Side-chain changes in a nanobody against a helix-turn-helix transcriptional regulator

The target is a helix-turn-helix transcriptional regulator from Betaproteobacteria, a member of a broad class of DNA-binding proteins. The site considered here poses a mixed chemical problem. Greasy side chains (Leu24, Ala28, Val33, Ala37, Leu42) lie among charged ones (Arg23, Glu27, Glu40), and Gly41 offers a binder little except its backbone. A binder must therefore cover small hydrophobic patches while satisfying polar groups beside them, and must do so without placing negative charge against the two glutamates. All structures and all binding outcomes described below are computed, and none has been measured.

Target sequence: METLTAAELLAALGHESRLSIFRLLVEAGPAGVTASAIGEGLGMAPATLSFHLAHLSRVGLIQGRKEGRFIRYATDYAAMDDLLAFLTRNCCQGSGDCLPRTRAADSIAKRRGSLQKTASRPGTPLTSETETP

The starting binder is a nanobody, numbered here sequentially along its chain.

Starting nanobody sequence: QVQLVESGGGLVQAGGSLRLSCAASGISLSGTVRAWYRQDPGKQRALVARINDYMPPEYDDSVKGRFTISRDNAKNTVHLQMNSLKPEDTAVYYCNAYEIIRGEHYWGQGTQVTVSS

Predicted structure:
């Protein structure tokens, strides 16, 4: 992804209404949401919503799919993933140690490891009670 | 099966406070629009307050500054703090969840709020 492309995507997201629409569609998943349901969900007038959907679609952050007489919008997850990769690539000179693990898969793996740790007793009392602070 | 269960209604004197609670089962309230509606006898339900995960809460003009809607996604609940109650606030209050993806509304059974002068 080129820096100019990333800047255009970020500029589109740098608006409260467009960011709210995008977040809603990200959480809704690939099946997407009709324009009317987005407007009802966010309390957004149809003309205002159409303006913002057109902007997000033009920069490639969302896609419209015709569904009978309705248009259903979904996030372009590949475009979102590419933007996130661009922003985080080579963090800390490529070490990656400074990145919080915010992806759902990474978070789930960390939570699973914690649960496994609490199911095991830390050290046996007979061998682990000899150290000082 | 989706269930919304309201609690916290009752009789209160004018100027008093009540806290309405709504607990959901069979649906996650995260990603929904949660709302409180009121119904007066012989009228349609009217929006009192609504909250989603993206935008600031919205209130009917008659309750701004007195009522506060809040959510707890971890407990799967939505609340309405009702302060400075007036006799005009007397109504049946309904919890509503609008599931944005499906375009579907779910309703609680309603809880009576009565404000005596």
């Amino acid at each position: 992804m080129e820096t100019l492309t990333a800047a255009e995507l970020l500029a589109a997201l740098g608006h409260e209404s467009r960011l709210s629409i995008f977040r809603l569609l990200v959480e809704a998943g690939p099946a997407g949401v009709t324009a009317s349901a987005i407007g009802e969900g966010l309390g957004m007038a149809p003309a205002t919503l159409s303006f913002h959907l057109a902007h997000l679609s033009r920069v490639g952050l969302i896609q419209g799919r015709k569904e009978g007489r309705f248009i259903r919008y979904a996030t372009d997850y590949a475009a979102m993933d590419d933007l996130l990769a661009f922003l985080t690539r080579n963090c800390c000179q490529g070490s990656g140690d400074c990145l919080p693990r915010t992806r759902a898969a990474d978070s789930i793996a960390k939570r699973r490891g914690s649960l496994q740790k609490t199911a095991s007793r830390p050290g046996t009392p007979l061998t682990s009670e000899t150290e000082t602070p | 099966q989706v269930q919304l269960v309201e609690s916290g209604g009752g009789l209160v004197q004018a100027g008093g406070s009540l806290r309405l609670s709504c607990a959901a089962s069979g649906i996650s309230l995260s990603g929904t629009v949660r709302a409180w509606y009121r119904q007066d006898p012989g009228k349609q339900r009217a929006l009192v307050a609504r909250i989603n995960d993206y935008m600031p809460p919205e209130y009917d003009d008659s309750v701004k500054g007195r009522f506060t809607i809040s959510r707890d996604n971890a407990k799967n609940t939505v609340h309405l703090q009702m302060n400075s109650l007036k006799p005009e606030d007397t109504a049946v209050y309904y919890c509503n969840a609008y599931e944005i993806i499906r375009g579907e509304h779910y309703w609680g059974q309603g809880t009576q709020v009565t404000v005596s002068s």

In its modelled complex, the second binding loop (CDR2) supplies Arg50, Asn52, Asp53, Tyr54 and Met55. The third (CDR3) supplies Tyr98, Ile100, Ile101 and His105, and the first (CDR1) adds Ser30 and Val33. Each candidate below carries changes made to the parent, meaning the best design up to that point.

The first candidate has leucine in place of Met55 and valine in place of Ile100. In the parent, Met55 in CDR2 lies against the target's Ser20 and Leu42, while Ile100 in CDR3 touches Leu24, Ala37 and Gly41. The pair is less likely to bind, by the model, and the parent stays. Leu55 keeps its neighbors and adds Glu16, but Val100 no longer reaches Gly41, and Arg50 loses a hydrogen bond to that glycine's backbone. The smaller side chain at 100 probably fills the site less well.

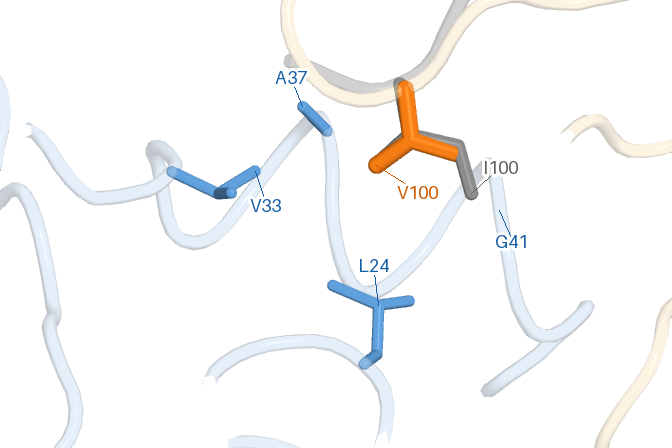
Isoleucine (gray) replaced by valine (orange) at binder position 100, with target residues Leu24, Val33, Ala37 and Gly41 in blue. Each close-up shows one of several predicted models, with close polar atoms joined by dashes; a bond that most other predictions lack is treated as absent in the text.

The next candidate places threonine at Asn52 and phenylalanine at Tyr98. The side chain of Asn52, in CDR2, hydrogen-bonds to the backbone of target Gly41; Tyr98, in CDR3, hydrogen-bonds to Glu40 and lies against Glu40 and Gly41. Together the changes are expected to hurt binding, so the parent is kept. The model gives no dependable placement for the new side chains. Phenylalanine has no hydroxyl with which to bond Glu40, which may be part of the cost.

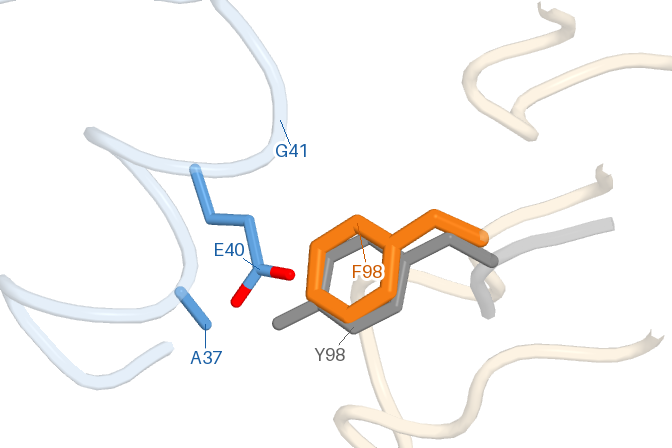
Phenylalanine in place of Tyr98 on the binder, shown with target residues Ala37, Glu40 and Gly41.

A third candidate has phenylalanine in place of Ile101 and valine in place of His105, both in CDR3. Ile101 touches only Ala28 of the target, and His105 hydrogen-bonds to Glu40. The model ranks this candidate below the parent, which is retained. Phe101 actually spreads over more of the target, meeting Leu24, Glu27, Ala28 and Val33, whereas Val105 has no steady contact. A likely reading is that the wider aromatic contact does not make up for the lost polar partner of Glu40, though the two changes are not separated.

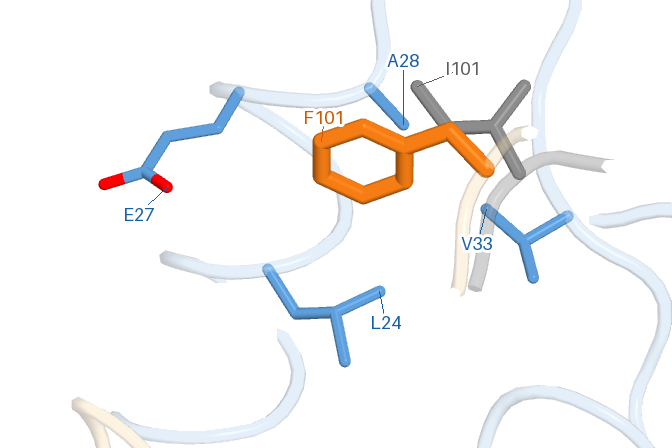
Phenylalanine in place of Ile101 on the binder, near target residues Leu24, Glu27, Ala28 and Val33.

Next comes leucine in place of Tyr54, with aspartate in place of Tyr98. Tyr54 is the most connected residue of CDR2: its backbone hydrogen-bonds to Ser20, its side chain hydrogen-bonds to Glu27, and it lies across Ser20, Arg23, Leu24, Glu27 and Leu42. Tyr98 meets Glu40 and Gly41 as before. This candidate is much less likely to bind, by the model, and the parent stands. No reliable pose emerges from which to read new contacts. Aspartate would bring negative charge toward Glu40, and leucine cannot hydrogen-bond to Glu27; either could contribute.

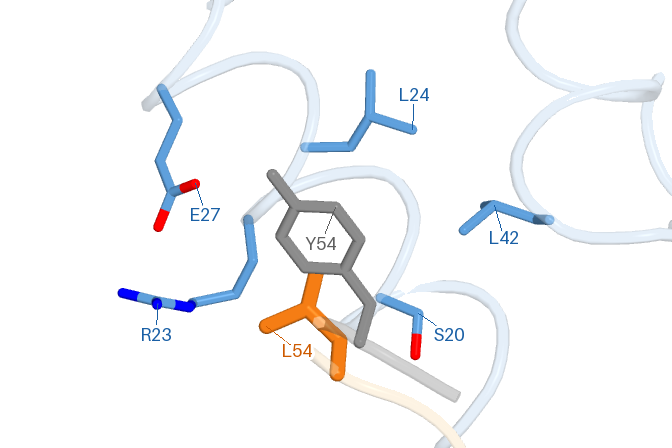
Leucine in place of Tyr54, laid onto the earlier design's pose, with target residues Ser20, Arg23, Leu24, Glu27 and Leu42.

A milder change at the same tyrosine follows: phenylalanine in place of Tyr54, accompanied by leucine in place of Val33. Val33, in CDR1, rests on target Gly41. Binding is again predicted to be weaker, and the parent does not change. Phe54 keeps the backbone bond to Ser20 and all the ring's neighbors, losing only the hydrogen bond to Glu27. Leu33 still touches Gly41, but Arg50 loses its hydrogen bonds to the backbones of Glu40 and Gly41. The missing polar contacts plausibly explain the drop, without showing which change matters more.

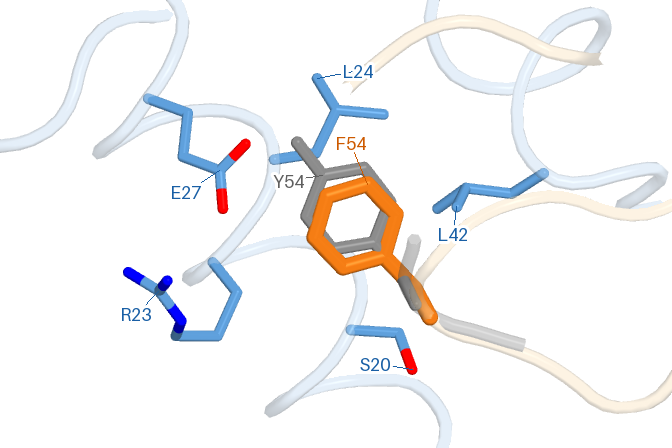
Phenylalanine in place of Tyr54 on the binder, with target residues Ser20, Arg23, Leu24, Glu27 and Leu42.

Leucine then replaces both Asn52 and Ile101. The first gives the parent a hydrogen bond to the backbone of Gly41, and the second a small contact with Ala28. The predicted loss is large, and the parent remains in place. The model does not settle on a trustworthy arrangement for either leucine. Leucine has no polar group to replace the one Asn52 offers Gly41, which is a reasonable partial explanation.

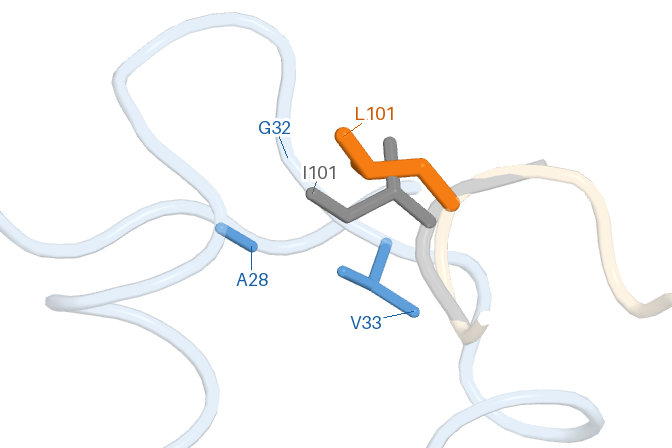
Leucine in place of Ile101 on the binder, with target residues Ala28, Gly32 and Val33.

Another candidate introduces two acids, glutamate in place of Tyr54 and glutamate in place of Ile100. The parent's tyrosine spans Ser20 to Leu42 and bonds to Glu27, while its isoleucine sits against Leu24, Ala37 and Gly41. By the model this candidate is far less likely to bind, so the parent carries on. Its contacts cannot be read with confidence. Charge at position 100 suits a greasy setting poorly, and an acid at 54 would probably be repelled by Glu27.

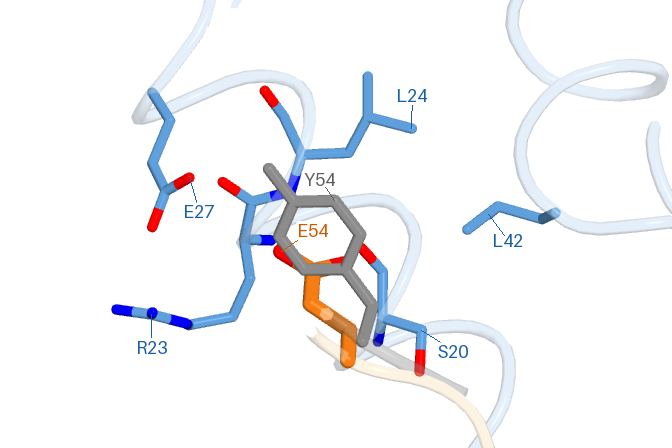
Glutamate in place of Tyr54, laid onto the earlier design's pose, with target residues Ser20, Arg23, Leu24, Glu27 and Leu42.

The following candidate has serine in place of Arg50 and leucine in place of Met55. Arg50, in CDR2, hydrogen-bonds to the backbones of Glu40 and Gly41, and Met55 covers Ser20 and Leu42. A large fall in binding is expected, and the parent is unchanged. No convincing pose is available. Serine is much shorter than arginine and uncharged, so the loss of reach toward Glu40 and Gly41 is a plausible cause, though leucine changes alongside it.

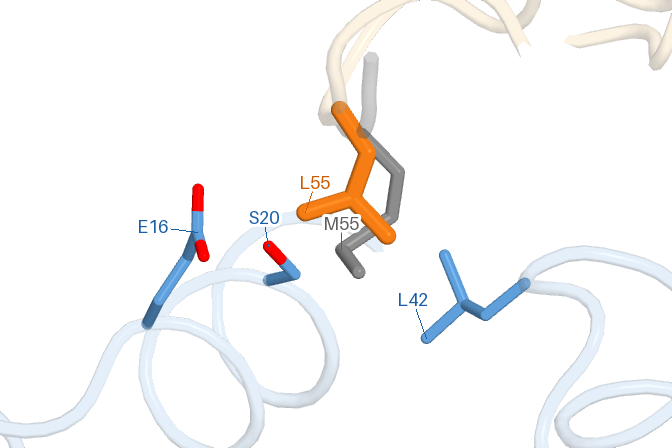
Leucine in place of Met55 on the binder, with target residues Glu16, Ser20 and Leu42.

Now threonine takes the place of Val33 and tryptophan the place of Ile101. The parent's valine touches Gly41, and its isoleucine touches Ala28. This candidate is more likely to bind, by the model, and becomes the new parent, with Thr33 and Trp101 carried forward. The side chain of Thr33 hydrogen-bonds to the backbone of Gly41, and Trp101 covers Glu27 as well as Ala28. Arg50 gives up its bond to Gly41, and Ile100 its contact with Ala37. The gain probably comes from a polar partner for Gly41, a larger aromatic surface, or both.

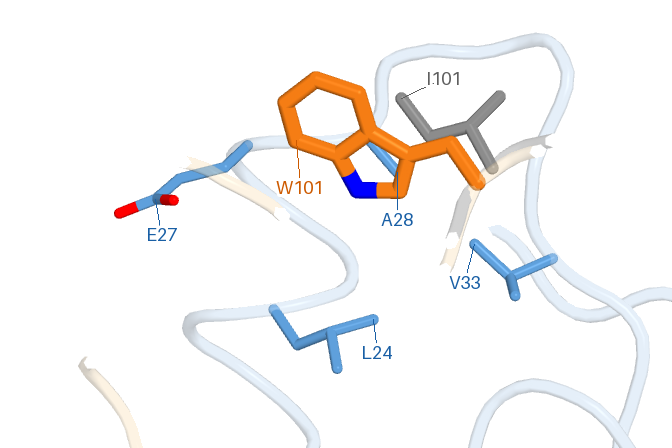
Tryptophan in place of Ile101 on the binder, with target residues Leu24, Glu27, Ala28 and Val33.

With that parent, glutamate replaces Ser30 in CDR1 and asparagine replaces Asp53 in CDR2. Ser30 hydrogen-bonds to Glu27. Asp53 bonds through its backbone to Arg23, but its negative charge lies close to Glu27. The predicted effect is about nil, and the parent is kept. Asn53 retains the backbone bond and removes the like charge, while Glu30 has no steady contact. One possibility is that relief at 53 is offset by losing the serine's bond.

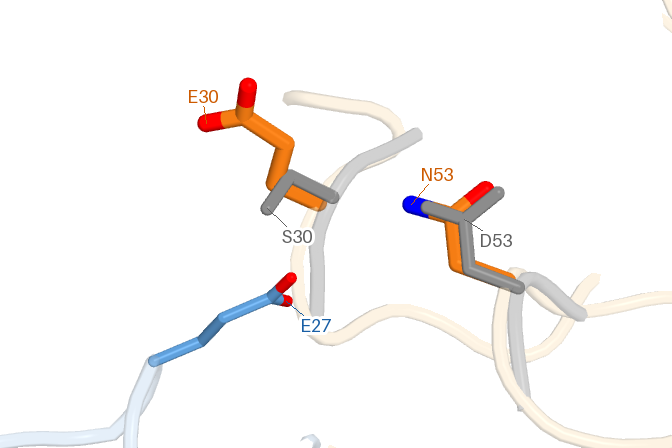
Asparagine in place of Asp53 and glutamate in place of Ser30 on the binder, with target residue Glu27.

Alanine in place of Thr33 comes next, together with leucine in place of Met55. Thr33 supplies the bond to the Gly41 backbone; Met55 lies on Ser20 and Leu42. The model sees practically no difference, and the parent stays as it is. Ala33 still touches Gly41 without the hydrogen bond, Leu55 adds Glu16, and Ile100 regains Ala37. These small gains may balance the lost bond, so threonine's polar contact looks helpful at most, not essential.

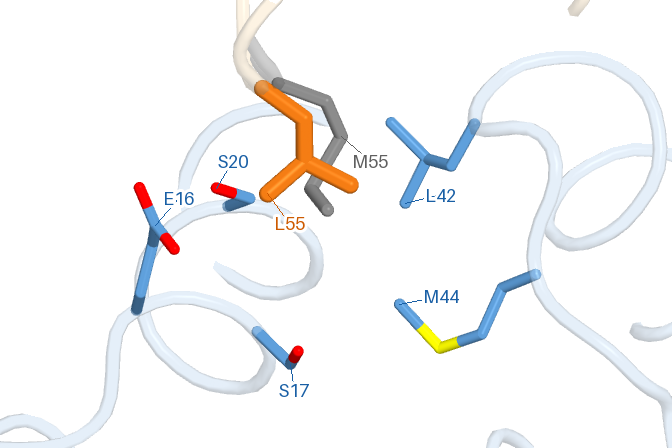
Leucine in place of Met55 on the binder, with target residues Glu16, Ser17, Ser20, Leu42 and Met44.

The next candidate has threonine in place of Asp53 and aspartate in place of Glu99. Asp53 again combines a backbone bond to Arg23 with like charge near Glu27; Glu99, in CDR3, has no steady contact. The pair is expected to help, and it becomes the parent, with Thr53 and Asp99 now included. Neither new residue holds a steady target contact. Elsewhere, Trp101 reaches Leu24 and Val33 and Ile100 regains Ala37, though Tyr54 loses its contact with Ser20's surface. Removing the negative charge near Glu27 may help, but asparagine did that too without a predicted gain, so the cause remains open.

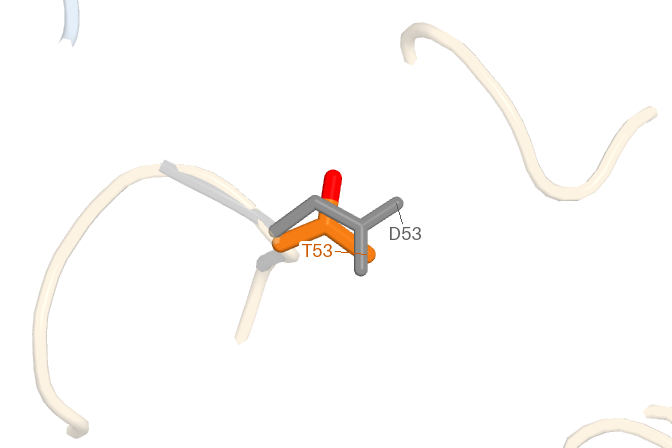
Threonine in place of Asp53 on the binder, with no target residue close enough to be drawn.

From this parent, asparagine replaces Arg50 and phenylalanine replaces Ile100. Arg50 now makes only slight contact with Gly41, Leu42 and Gly43, whereas Ile100 sits on Leu24, Ala37 and Gly41. Predicted binding falls sharply, leaving the parent in place. The modelled pose is too uncertain to interpret. Phenylalanine may be too bulky for the space isoleucine occupies, but the loss of arginine's charge and length could matter as well.

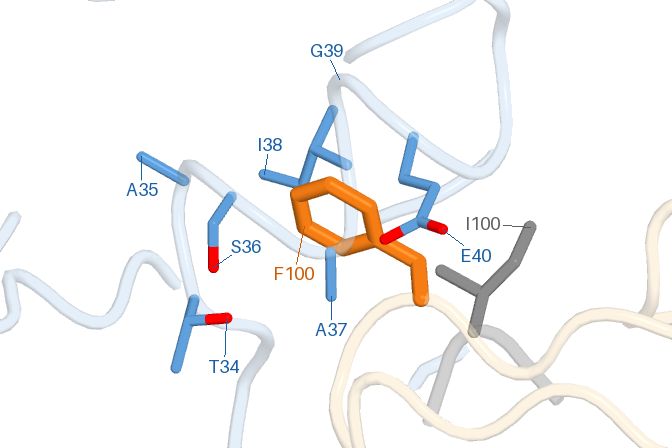
Phenylalanine in place of Ile100, laid onto the earlier design's pose, with target residues Thr34 through Glu40.

Leucine then replaces both Met55 and Trp101. The methionine touches Ser20 and Leu42; the tryptophan spans Leu24, Glu27, Ala28 and Val33. This candidate is far less likely to bind, by the model, and the parent is retained. Leu55 keeps its contacts and gains Glu16, but Leu101 touches only Ala28. Since leucine at 55 was roughly neutral beside Ala33, the shrunken contact at 101 is the likelier cause.

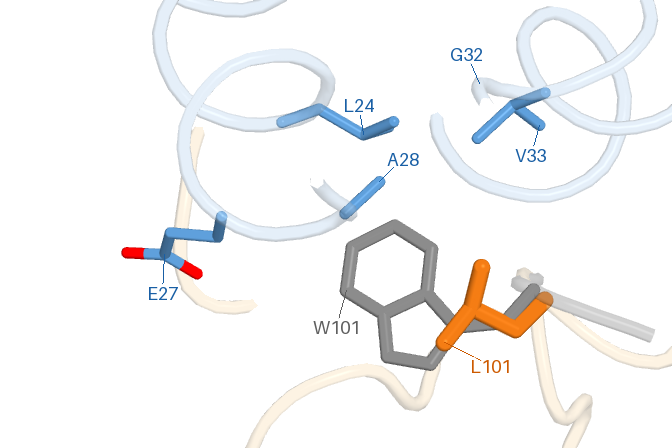
Leucine in place of Trp101 on the binder, with target residues Leu24, Glu27, Ala28, Gly32 and Val33.

Two conservative CDR3 changes follow, phenylalanine in place of Tyr98 and valine in place of Ile100. Tyr98 now lies on Ala37, Glu40 and Gly41, and Ile100 on Leu24, Ala37 and Gly41. The model expects weaker binding, and the parent holds. Phe98 keeps the same three neighbors, but Val100 loses Gly41, as it did in the first candidate. The smaller side chain is a reasonable suspect, although the missing hydroxyl at 98 cannot be excluded.

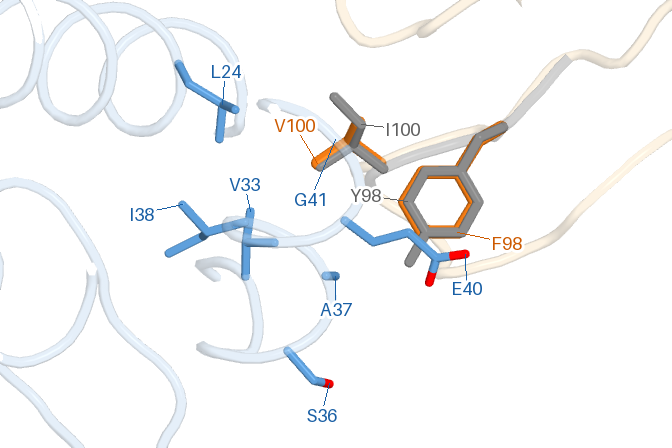
Valine in place of Ile100 and phenylalanine in place of Tyr98 on the binder, with target residues Leu24, Val33, Ser36, Ala37, Ile38, Glu40 and Gly41.

Another candidate has glutamine in place of Ser30 and leucine in place of Ile100. Ser30 bonds to Glu27, and Ile100 has the three contacts just described. A large predicted loss results, and the parent is not replaced. Gln30 preserves the bond to Glu27, while Leu100 drops Ala37. Leucine's different branching may fit less well here, yet one lost contact hardly accounts for so large a fall.

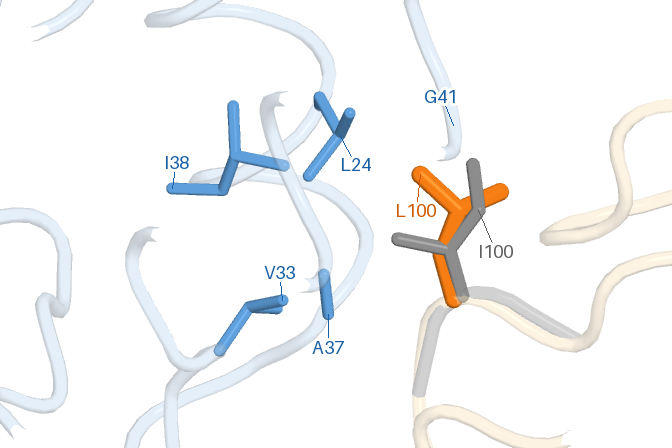
Leucine in place of Ile100 on the binder, with target residues Leu24, Val33, Ala37, Ile38 and Gly41.

The last candidate has lysine in place of Thr33 and methionine in place of Tyr54. Thr33 bonds to and rests on Gly41; Tyr54 bonds to Ser20 and Glu27 and covers Arg23, Leu24 and Leu42. It is much less likely to bind, by the model, and the parent stands. No firm pose supports a contact-by-contact account. Methionine lacks the tyrosine's aromatic ring and hydroxyl, which may explain part of the loss.

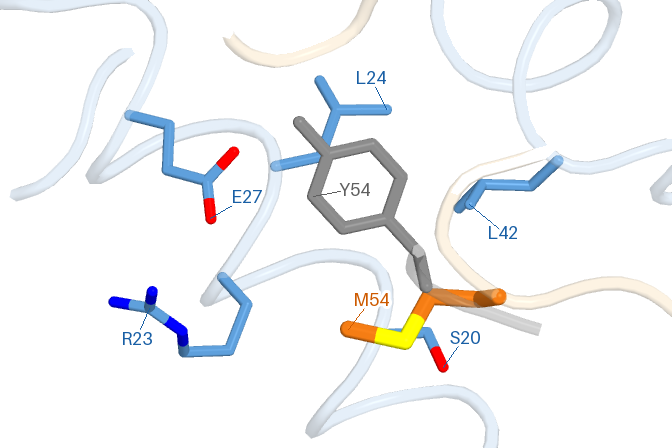
Methionine in place of Tyr54 on the binder, with target residues Ser20, Arg23, Leu24, Glu27 and Leu42.

The best design overall is therefore the parent that carries Thr33, Thr53, Asp99 and Trp101. It is predicted to bind far better than the starting nanobody, and its modelled interface is confident.

Final nanobody sequence: QVQLVESGGGLVQAGGSLRLSCAASGISLSGTTRAWYRQDPGKQRALVARINTYMPPEYDDSVKGRFTISRDNAKNTVHLQMNSLKPEDTAVYYCNAYDIWRGEHYWGQGTQVTVSS

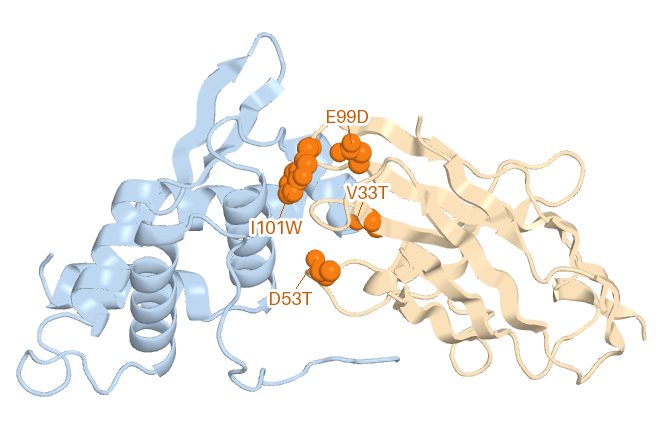
The whole final complex, with the target in pale blue, the binder in pale orange, and the side chains that differ from the start as orange spheres.

What this target wants can be stated only as what the predictions favor, and because changes came in pairs, most lessons keep some doubt. Position 54 favors tyrosine, whose ring covers Arg23, Leu24 and Leu42 while its hydroxyl meets Glu27. Phenylalanine, leucine, methionine and glutamate all appear in weaker candidates, with phenylalanine in the least damaging of them. Position 100 favors isoleucine against Leu24, Ala37 and Gly41; every candidate with valine, leucine, phenylalanine or glutamate there ranks lower. Position 101 favors the broad aromatic surface of tryptophan over Leu24, Glu27, Ala28 and Val33. Leucine does badly there in both candidates that carry it, and phenylalanine was tried only alongside the loss of His105.

Around Glu40 and Gly41, the predictions favor polar side chains: asparagine at 52, tyrosine at 98 and histidine at 105. Arginine at 50 also seems worth keeping, since both candidates without it fall far, even though its contacts are slight in the final model. A small residue suits position 33, where threonine can bond to Gly41 and alanine is about as good in the one candidate that has it. At 55, methionine is a sound choice and leucine may be tolerated. Serine at 30 provides a useful bond to Glu27.

The main things to avoid are acids facing Glu27 or Glu40, charge among the greasy contacts at 100, and trimming of the aromatic surface at 54 or 101. An uncharged residue at 53 appears acceptable and perhaps better than aspartate, but the benefit seen with threonine came together with the change at 99 and is not explained by direct contacts.